# Antibody Fv variants against a Mycobacteriales anti-sigma factor antagonist

The starting design was an antibody Fv that sat across helices and adjoining loops of its target, an anti-sigma factor antagonist from Mycobacteriales. All structures and binding changes were computed by a model, not measured. Residue numbers run sequentially along each chain.

Target sequence: MDLLAVEHEVRQDTVVVRAKGDVDSSTVEQLVVHLAAAMQLAATHPARLVVIDLQPVTFFGSAGLNAVLECHEQGMAAGTSVRLVADHGQLLAPIQVTELDRIFEIYPTLAGALRPGKPGEHDLEDVERPR

Starting design: VH: EVQLVQSGAEVKKPGESLKISCKGSGYTFYDGGIGWVRQMPGKGLEWMGIIFPFISRTRYSPSFQGQVTISADKSITTAYLQWSSLKASDTAMYYCARFTFIYGLGALDLWGQGTLVTVSS VL: DIVMTQTPLSSPVTLGQPASISCRSSQSVQDNNGNNALSWLQQRPGQPPRLLIYEASNRFSGVPDRFSGSGAGTDFTLKISRVEAEDVGVYYCMQTRQFPPTFGGGTKVEIK

A model of the two together, with the target as the first chain:
Amino acid sequence: MDLLAVEHEVRQDTVVVRAKGDVDSSTVEQLVVHLAAAMQLAATHPARLVVIDLQPVTFFGSAGLNAVLECHEQGMAAGTSVRLVADHGQLLAPIQVTELDRIFEIYPTLAGALRPGKPGEHDLEDVERPR
Amino acid sequence: EVQLVQSGAEVKKPGESLKISCKGSGYTFYDGGIGWVRQMPGKGLEWMGIIFPFISRTRYSPSFQGQVTISADKSITTAYLQWSSLKASDTAMYYCARFTFIYGLGALDLWGQGTLVTVSS
Amino acid sequence: DIVMTQTPLSSPVTLGQPASISCRSSQSVQDNNGNNALSWLQQRPGQPPRLLIYEASNRFSGVPDRFSGSGAGTDFTLKISRVEAEDVGVYYCMQTRQFPPTFGGGTKVEIK
């Protein structure tokens, strides 16, 4: 069995990719394959949203960062949004030290990342917009 | 064997340029970053900056921003530290070190042997 | 930047006796899960530094069990239970909670 297990599924027009284990240069191909499949699948759904749930990840290094960054860049080109679920320091520290937290949309919970936008409601948009 | 091997000691004059190297051997460049640490004679350790070669991102400590250039060549697993115009105050030992999250929330688990740079008029 | 303060600056110790080194940070280096982004380095005379302790208390591979780390948040301690001649050198704490990583000023351990 691989040191990394990756799966994806559709939940309410959103494609969720879930990774468990160590994401490093020897394991990252499993993540890359599932991200590619998820991007293709998301293009067939109105939400055009991929959520990458990294909560079960135990190590996340430069190879994992690159895989997610490439996925994000593909999404920008295709009109597909990418959201990350990341909640612990071993996951957040690599993202923060590389300043990729300025690029990625990061959520502390899967439930938060799956929350749809609410046209006309301000609670999810309680960020002062003129910034 | 896994190691970081730095280029040899340098004796330079103020105003000269310099580029020193840090080559990884037996090591996959893709799993970590390469940080540069200065140690002035008789002093402690100072973080200068870091490069993550696999994702082509570089960050500098505020004190060193604009003072040095950190770069890498992935094809030969080598990181570089570079000055365009050396000052006498750049006289120090310079270490490269691997920055990794394998050991906790970031640690310098592998160190080069150091490159002594002497800048004197 | 997080300022790391080490005490004492110098620790002369009789062979076989314990040594204790303190490190204090200007703000917490503990993450939201309670993990401390603090490591300890040893620099023997004429050598590059080497990693001893990561996440405040975990010994790095090959480090003798006479070295132990403890503490949380802002206050950390490195202990050497029985100082040996090879333990002479300068010890540094380092935080990685916030960029840039920062080092303590160092504690020199020497045999008296």

VH made most of the contacts. VH F52, I55 and R57 in CDR-H2 and F101 in CDR-H3 covered a largely nonpolar patch around target P94, V97 and T98, while VH R59 paired with target E99. VH F54 lay near target S62, VH I102 rested on target F59, and VH D31 hydrogen-bonded to target S25. VL reached target H88 and G89 through CDR-L1.

Each round tested one mutation in the parent sequence, the best design up to that point.

## 1. VH R59S

VH R59S was predicted to bind far more weakly than the starting design. In CDR-H2, the arginine had formed a salt bridge with target E99 and hydrogen bonds to the backbone of target Q96 and V97. The variant could not be placed reliably, plausibly because serine lacks both the charge and the reach for these interactions.

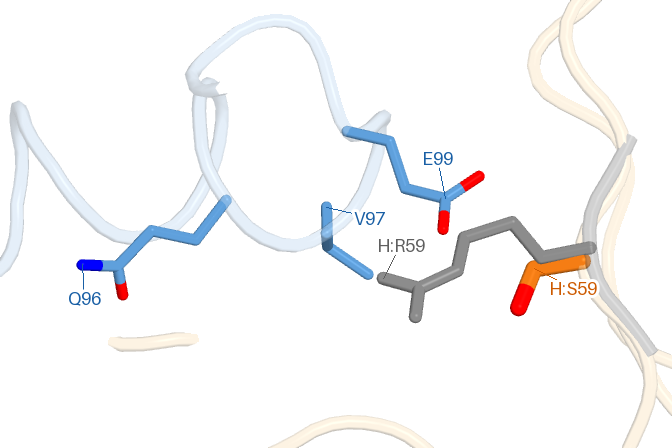
VH R59S laid onto the parent's pose beside target Q96, V97 and E99, with the old side chain gray, the new one orange and target residues blue. The close-ups each come from a single predicted structure, whose polar contacts are dashed; a bond that most other predictions lack is treated as absent in the text.

## 2. VH F101L

With VH F101L, the modelled interface deteriorated sharply. The CDR-H3 phenylalanine had lain against target A93, P94 and V97, and the variant had no dependable binding geometry. Leucine is also nonpolar, which suggested that this helical surface needed the breadth of a ring as well as hydrophobicity.

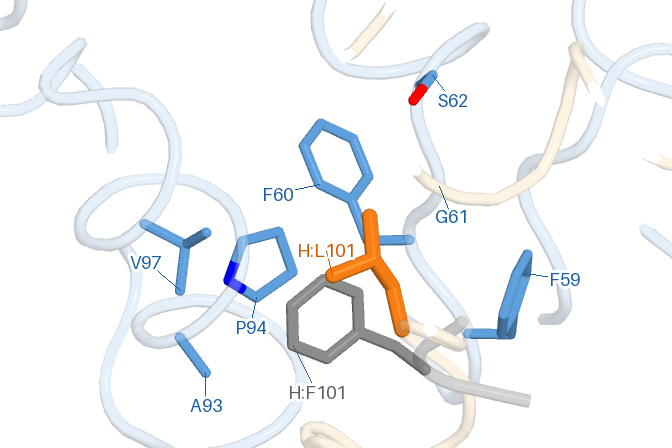
VH F101L with target residues including A93, P94 and V97.

## 3. VH Y30D

VH Y30D was superior by the score and became the parent sequence. The CDR-H1 tyrosine had only grazed target S25, S62 and A63, whereas the aspartate residue made a backbone hydrogen bond to target S62. A smaller, polar residue may have let the loop settle against these serines.

Elsewhere, VH F54 exchanged target A63 for L65 and T98, and VL Q98 met target R131. VH I55 lost target N66, and VH D31 lost its bond to the target S25 backbone.

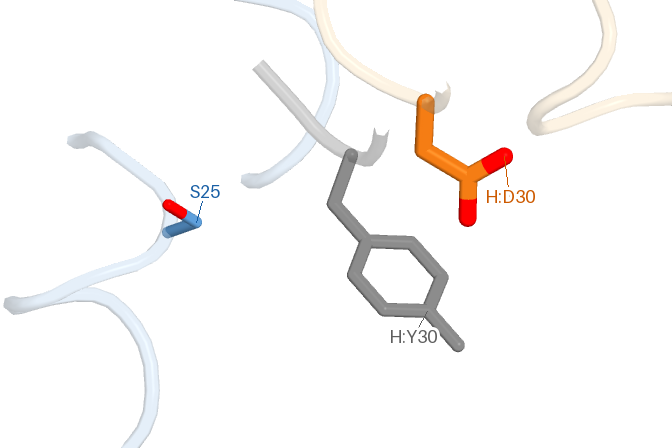
VH Y30D beside target S25.

## 4. VH L105I

The VH L105I variant was inferior by the score to the new parent. In that parent, the CDR-H3 leucine had lightly touched target G89 and A93. Isoleucine sat more closely against target A93, so the contacts did not explain the decline.

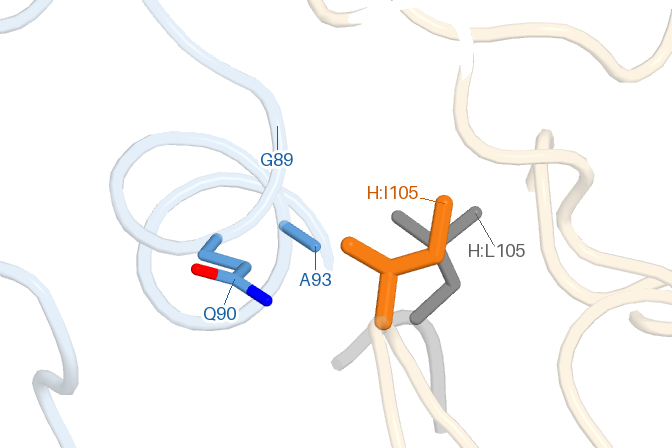
VH L105I with target G89, Q90 and A93.

## 5. VL D31L

VL D31L, in CDR-L1, was predicted to bind more weakly. The aspartate had skimmed target G89 and E128. Leucine packed against target G89, and VH R59 gained a hydrogen bond to the target Q96 backbone. These gains did not account for the result, although a nonpolar side chain may have been poorly suited to the edge of the interface.

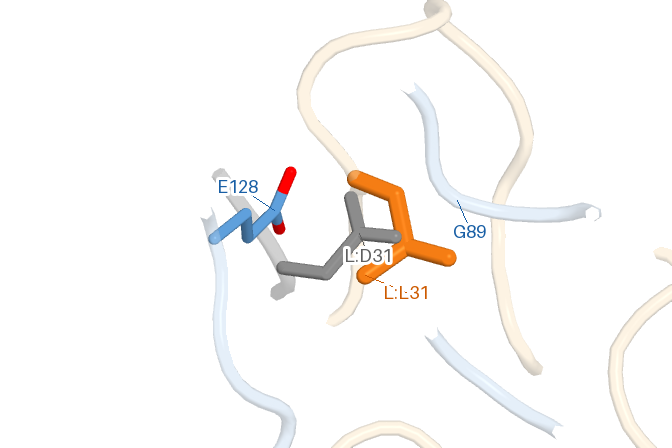
VL D31L with target G89 and E128.

## 6. VH D31T

The modelled interface deteriorated greatly with VH D31T. This CDR-H1 aspartate had only marginal contact with target S25 and S62 in the parent, yet the threonine variant could not be positioned with confidence. Such light contacts left the size of the loss unexplained.

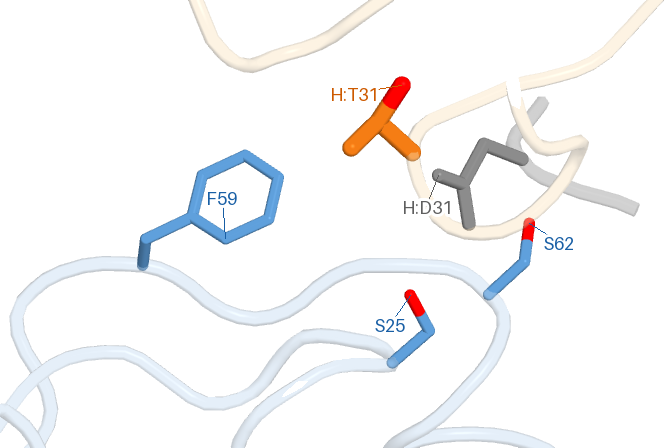
VH D31T near target S25, F59 and S62.

## 7. VH R59N

VH R59N was far inferior by the score. The parent's arginine had bonded to the target V97 backbone and paired with target E99, while the variant's placement was uncertain. Asparagine can donate hydrogen bonds but, like serine, is short and neutral, so polarity alone appeared insufficient.

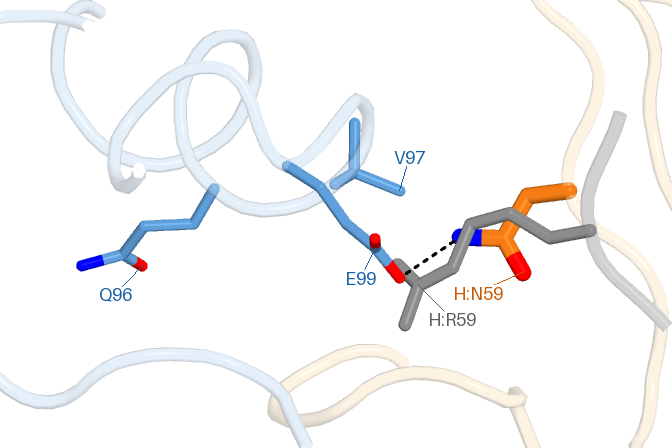
VH R59N beside target Q96, V97 and E99.

## 8. VH F101M

The VH F101M variant was predicted to bind much more weakly. It gave up the ring that had covered target P94 and V97, and no reliable arrangement emerged. Flexible methionine evidently replaced that rigid, flat surface no better than leucine had.

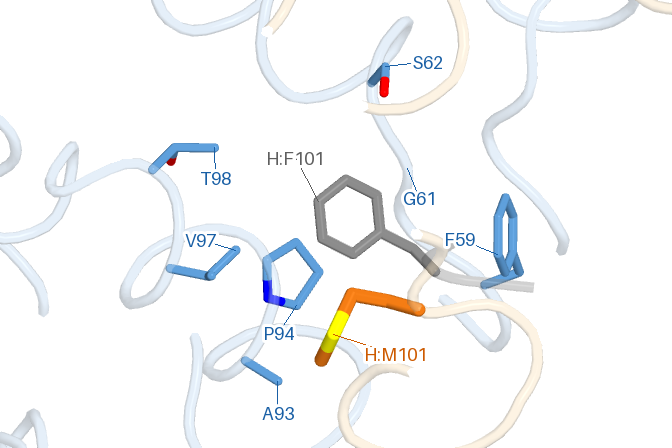
VH F101M laid onto the parent's pose, with target residues including A93, P94, V97 and T98.

## 9. VH F52Y

VH F52Y caused a large deterioration in the modelled interface. The CDR-H2 phenylalanine had pressed against target V97 and T98, and adding a hydroxyl left the binding mode unresolved. The hydroxyl may have crowded the site or been buried without a hydrogen-bond partner.

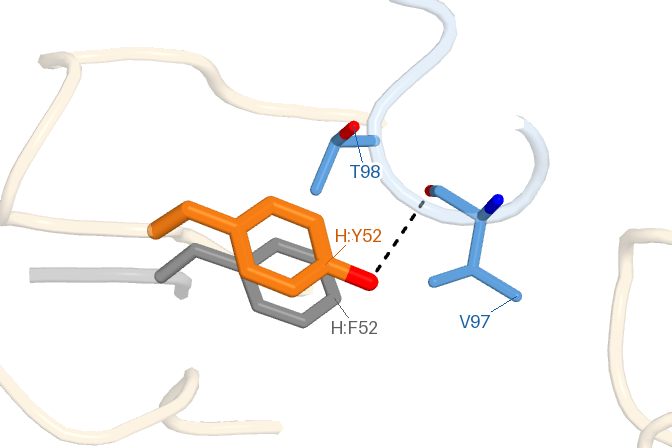
VH F52Y with target V97 and T98.

## 10. VH F52L

By the score, VH F52L was far inferior to the parent sequence. Without the ring against target V97 and T98, the model found no convincing fit. Leucine preserved the nonpolar character but probably could not fill the same space.

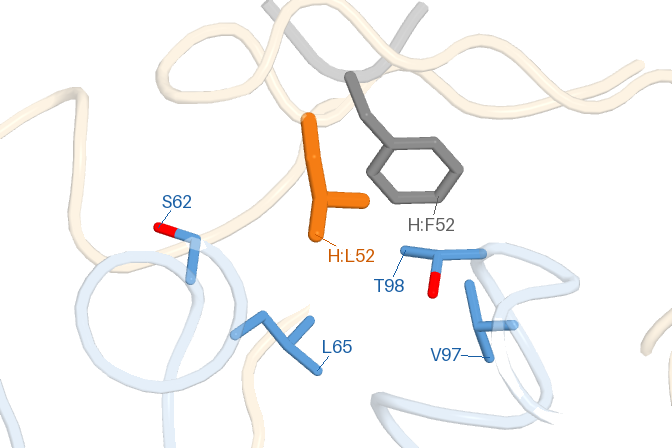
VH F52L with target S62, L65, V97 and T98.

## 11. VH F101S

Much weaker binding was predicted for VH F101S. Small, polar serine offered little to replace the phenylalanine's packing against target P94 and V97, and the complex was not modelled with confidence. Together with leucine and methionine, it pointed to a need for a large aromatic side chain.

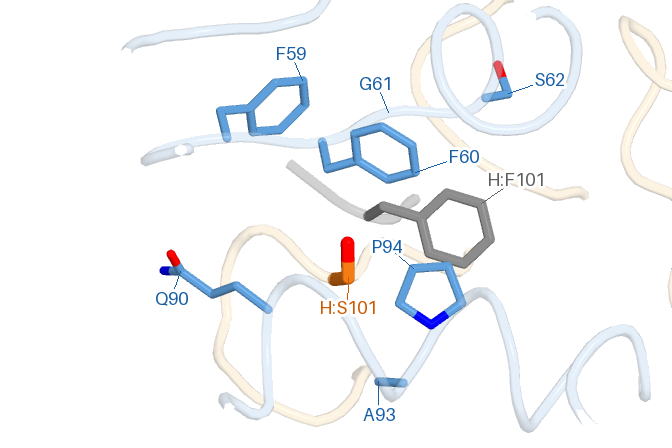
VH F101S with target residues including G61, A93 and P94.

## 12. VH R59Y

With VH R59Y, the modelled interface deteriorated severely. No trustworthy placement replaced the one in which arginine had held target E99 and the V97 backbone. Tyrosine is large but neutral, so all three substitutions were consistent with a need for positive charge on a long, hydrogen-bonding side chain.

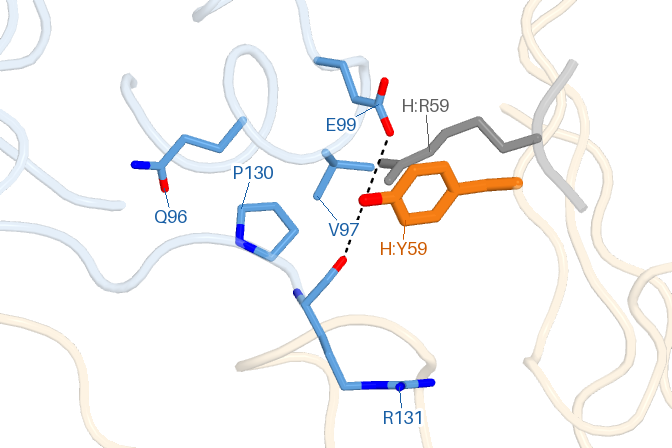
VH R59Y with target Q96, V97, E99, P130 and R131.

## 13. VH F52T

VH F52T was predicted to bind far more weakly. Threonine had much less nonpolar surface to offer target V97 and T98, and the variant's orientation remained doubtful. With tyrosine and leucine also disfavored, the site appeared to require both the shape and the nonpolar character of phenylalanine.

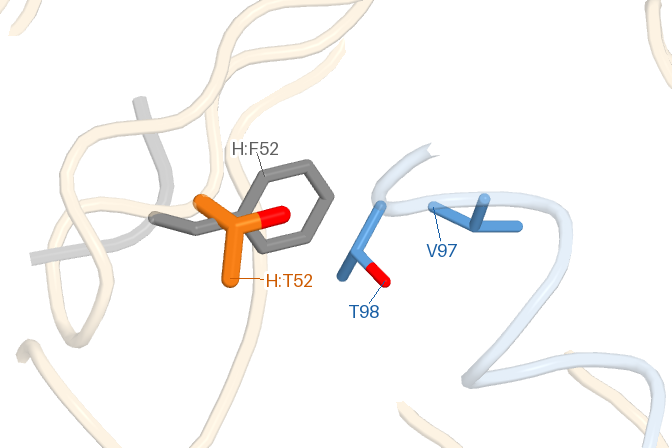
VH F52T beside target V97 and T98.

## 14. VH F54N

The VH F54N mutation was inferior by the score. The CDR-H2 phenylalanine had spanned target S62, L65 and T98, of which asparagine retained only S62. VH D31 gained a bond to the target S25 backbone but also came against the like-charged target D24, and VL Q98 lost target R131. Reduced nonpolar packing and charge repulsion may both have contributed.

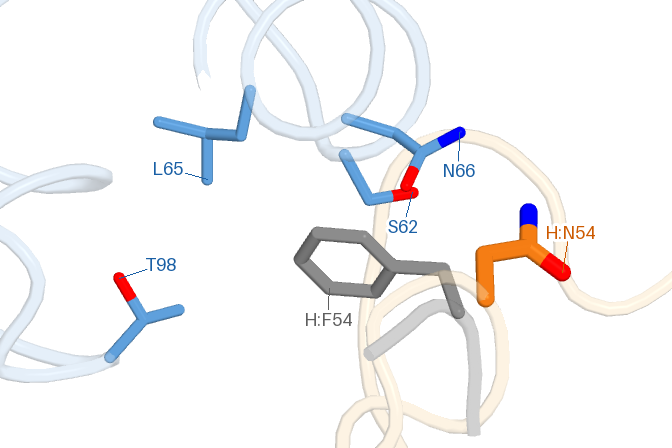
VH F54N with target S62, L65, N66 and T98.

## 15. VH I102R

VH I102R was predicted to bind more tightly and joined VH Y30D in the parent sequence. The CDR-H3 isoleucine had simply rested on target F59. Arginine kept that contact and added salt bridges to target D22 and D24, so it probably suited both the aromatic ring and the nearby acidic loop.

VH D30 also gained packing and a hydrogen bond with target S25, and VH I55 reached target L65. VH F54 lost target L65 and T98, and VL Q98 lost target R131.

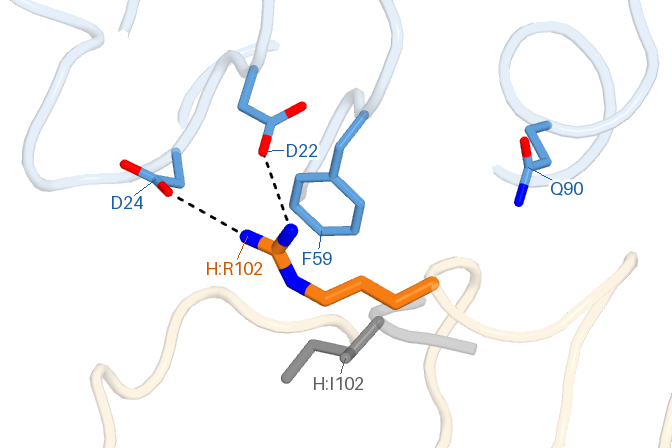
VH I102R with target D22, D24, F59 and Q90.

## 16. VH F101W

With VH F101W, the modelled interface improved, and the mutation was kept. In the parent, phenylalanine had contacted target A93, P94 and V97 and made a backbone hydrogen bond to target Q90. Tryptophan retained target P94 and V97 and exchanged the other contacts for target G61 and T98. Its larger ring system likely filled the space between the target's loop and helix more fully.

VH F54 regained target L65 and T98, and VH L105 packed against target A93. VH D30 released target S25, and VH I55 left target L65.

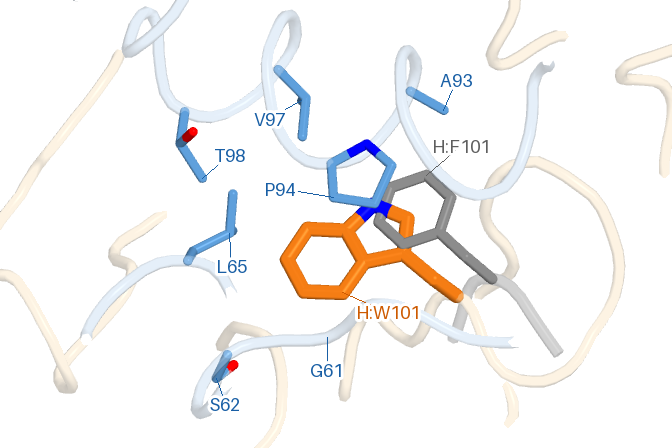
VH F101W with target residues including G61, P94, V97 and T98.

## The top-ranked design and the target's preferences

The best design carried VH Y30D, I102R and F101W. Its interface was modelled with confidence, and it was predicted to bind far more tightly than the starting design.

Final sequence: VH: EVQLVQSGAEVKKPGESLKISCKGSGYTFDDGGIGWVRQMPGKGLEWMGIIFPFISRTRYSPSFQGQVTISADKSITTAYLQWSSLKASDTAMYYCARFTWRYGLGALDLWGQGTLVTVSS VL: DIVMTQTPLSSPVTLGQPASISCRSSQSVQDNNGNNALSWLQQRPGQPPRLLIYEASNRFSGVPDRFSGSGAGTDFTLKISRVEAEDVGVYYCMQTRQFPPTFGGGTKVEIK

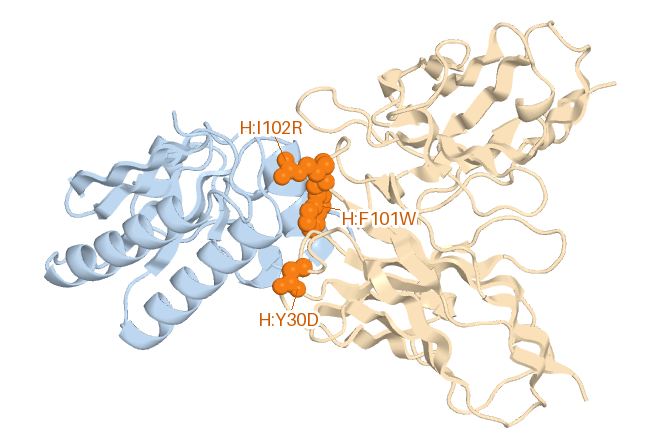
The whole final complex, with the target pale blue, the binder pale orange and the side chains changed by VH Y30D, I102R and F101W as orange spheres.

The predictions favored an aromatic core over target L65, P94, V97 and T98, with phenylalanine at VH 52 and 54 and a large ring, preferably tryptophan, at VH 101. They favored arginines on its flanks: at VH 59 for target E99 and the Q96 and V97 backbone, and at VH 102 for target D24 and F59. At VH 30, beside target S62, aspartate was preferred to tyrosine.

The changes they most disfavored were nonaromatic residues at VH 52 or 101, an added hydroxyl at VH 52, neutral residues at VH 59 and threonine in place of VH D31. VH F54N, VH L105I and VL D31L carried smaller penalties, and the last two showed that closer local packing did not ensure tighter predicted binding.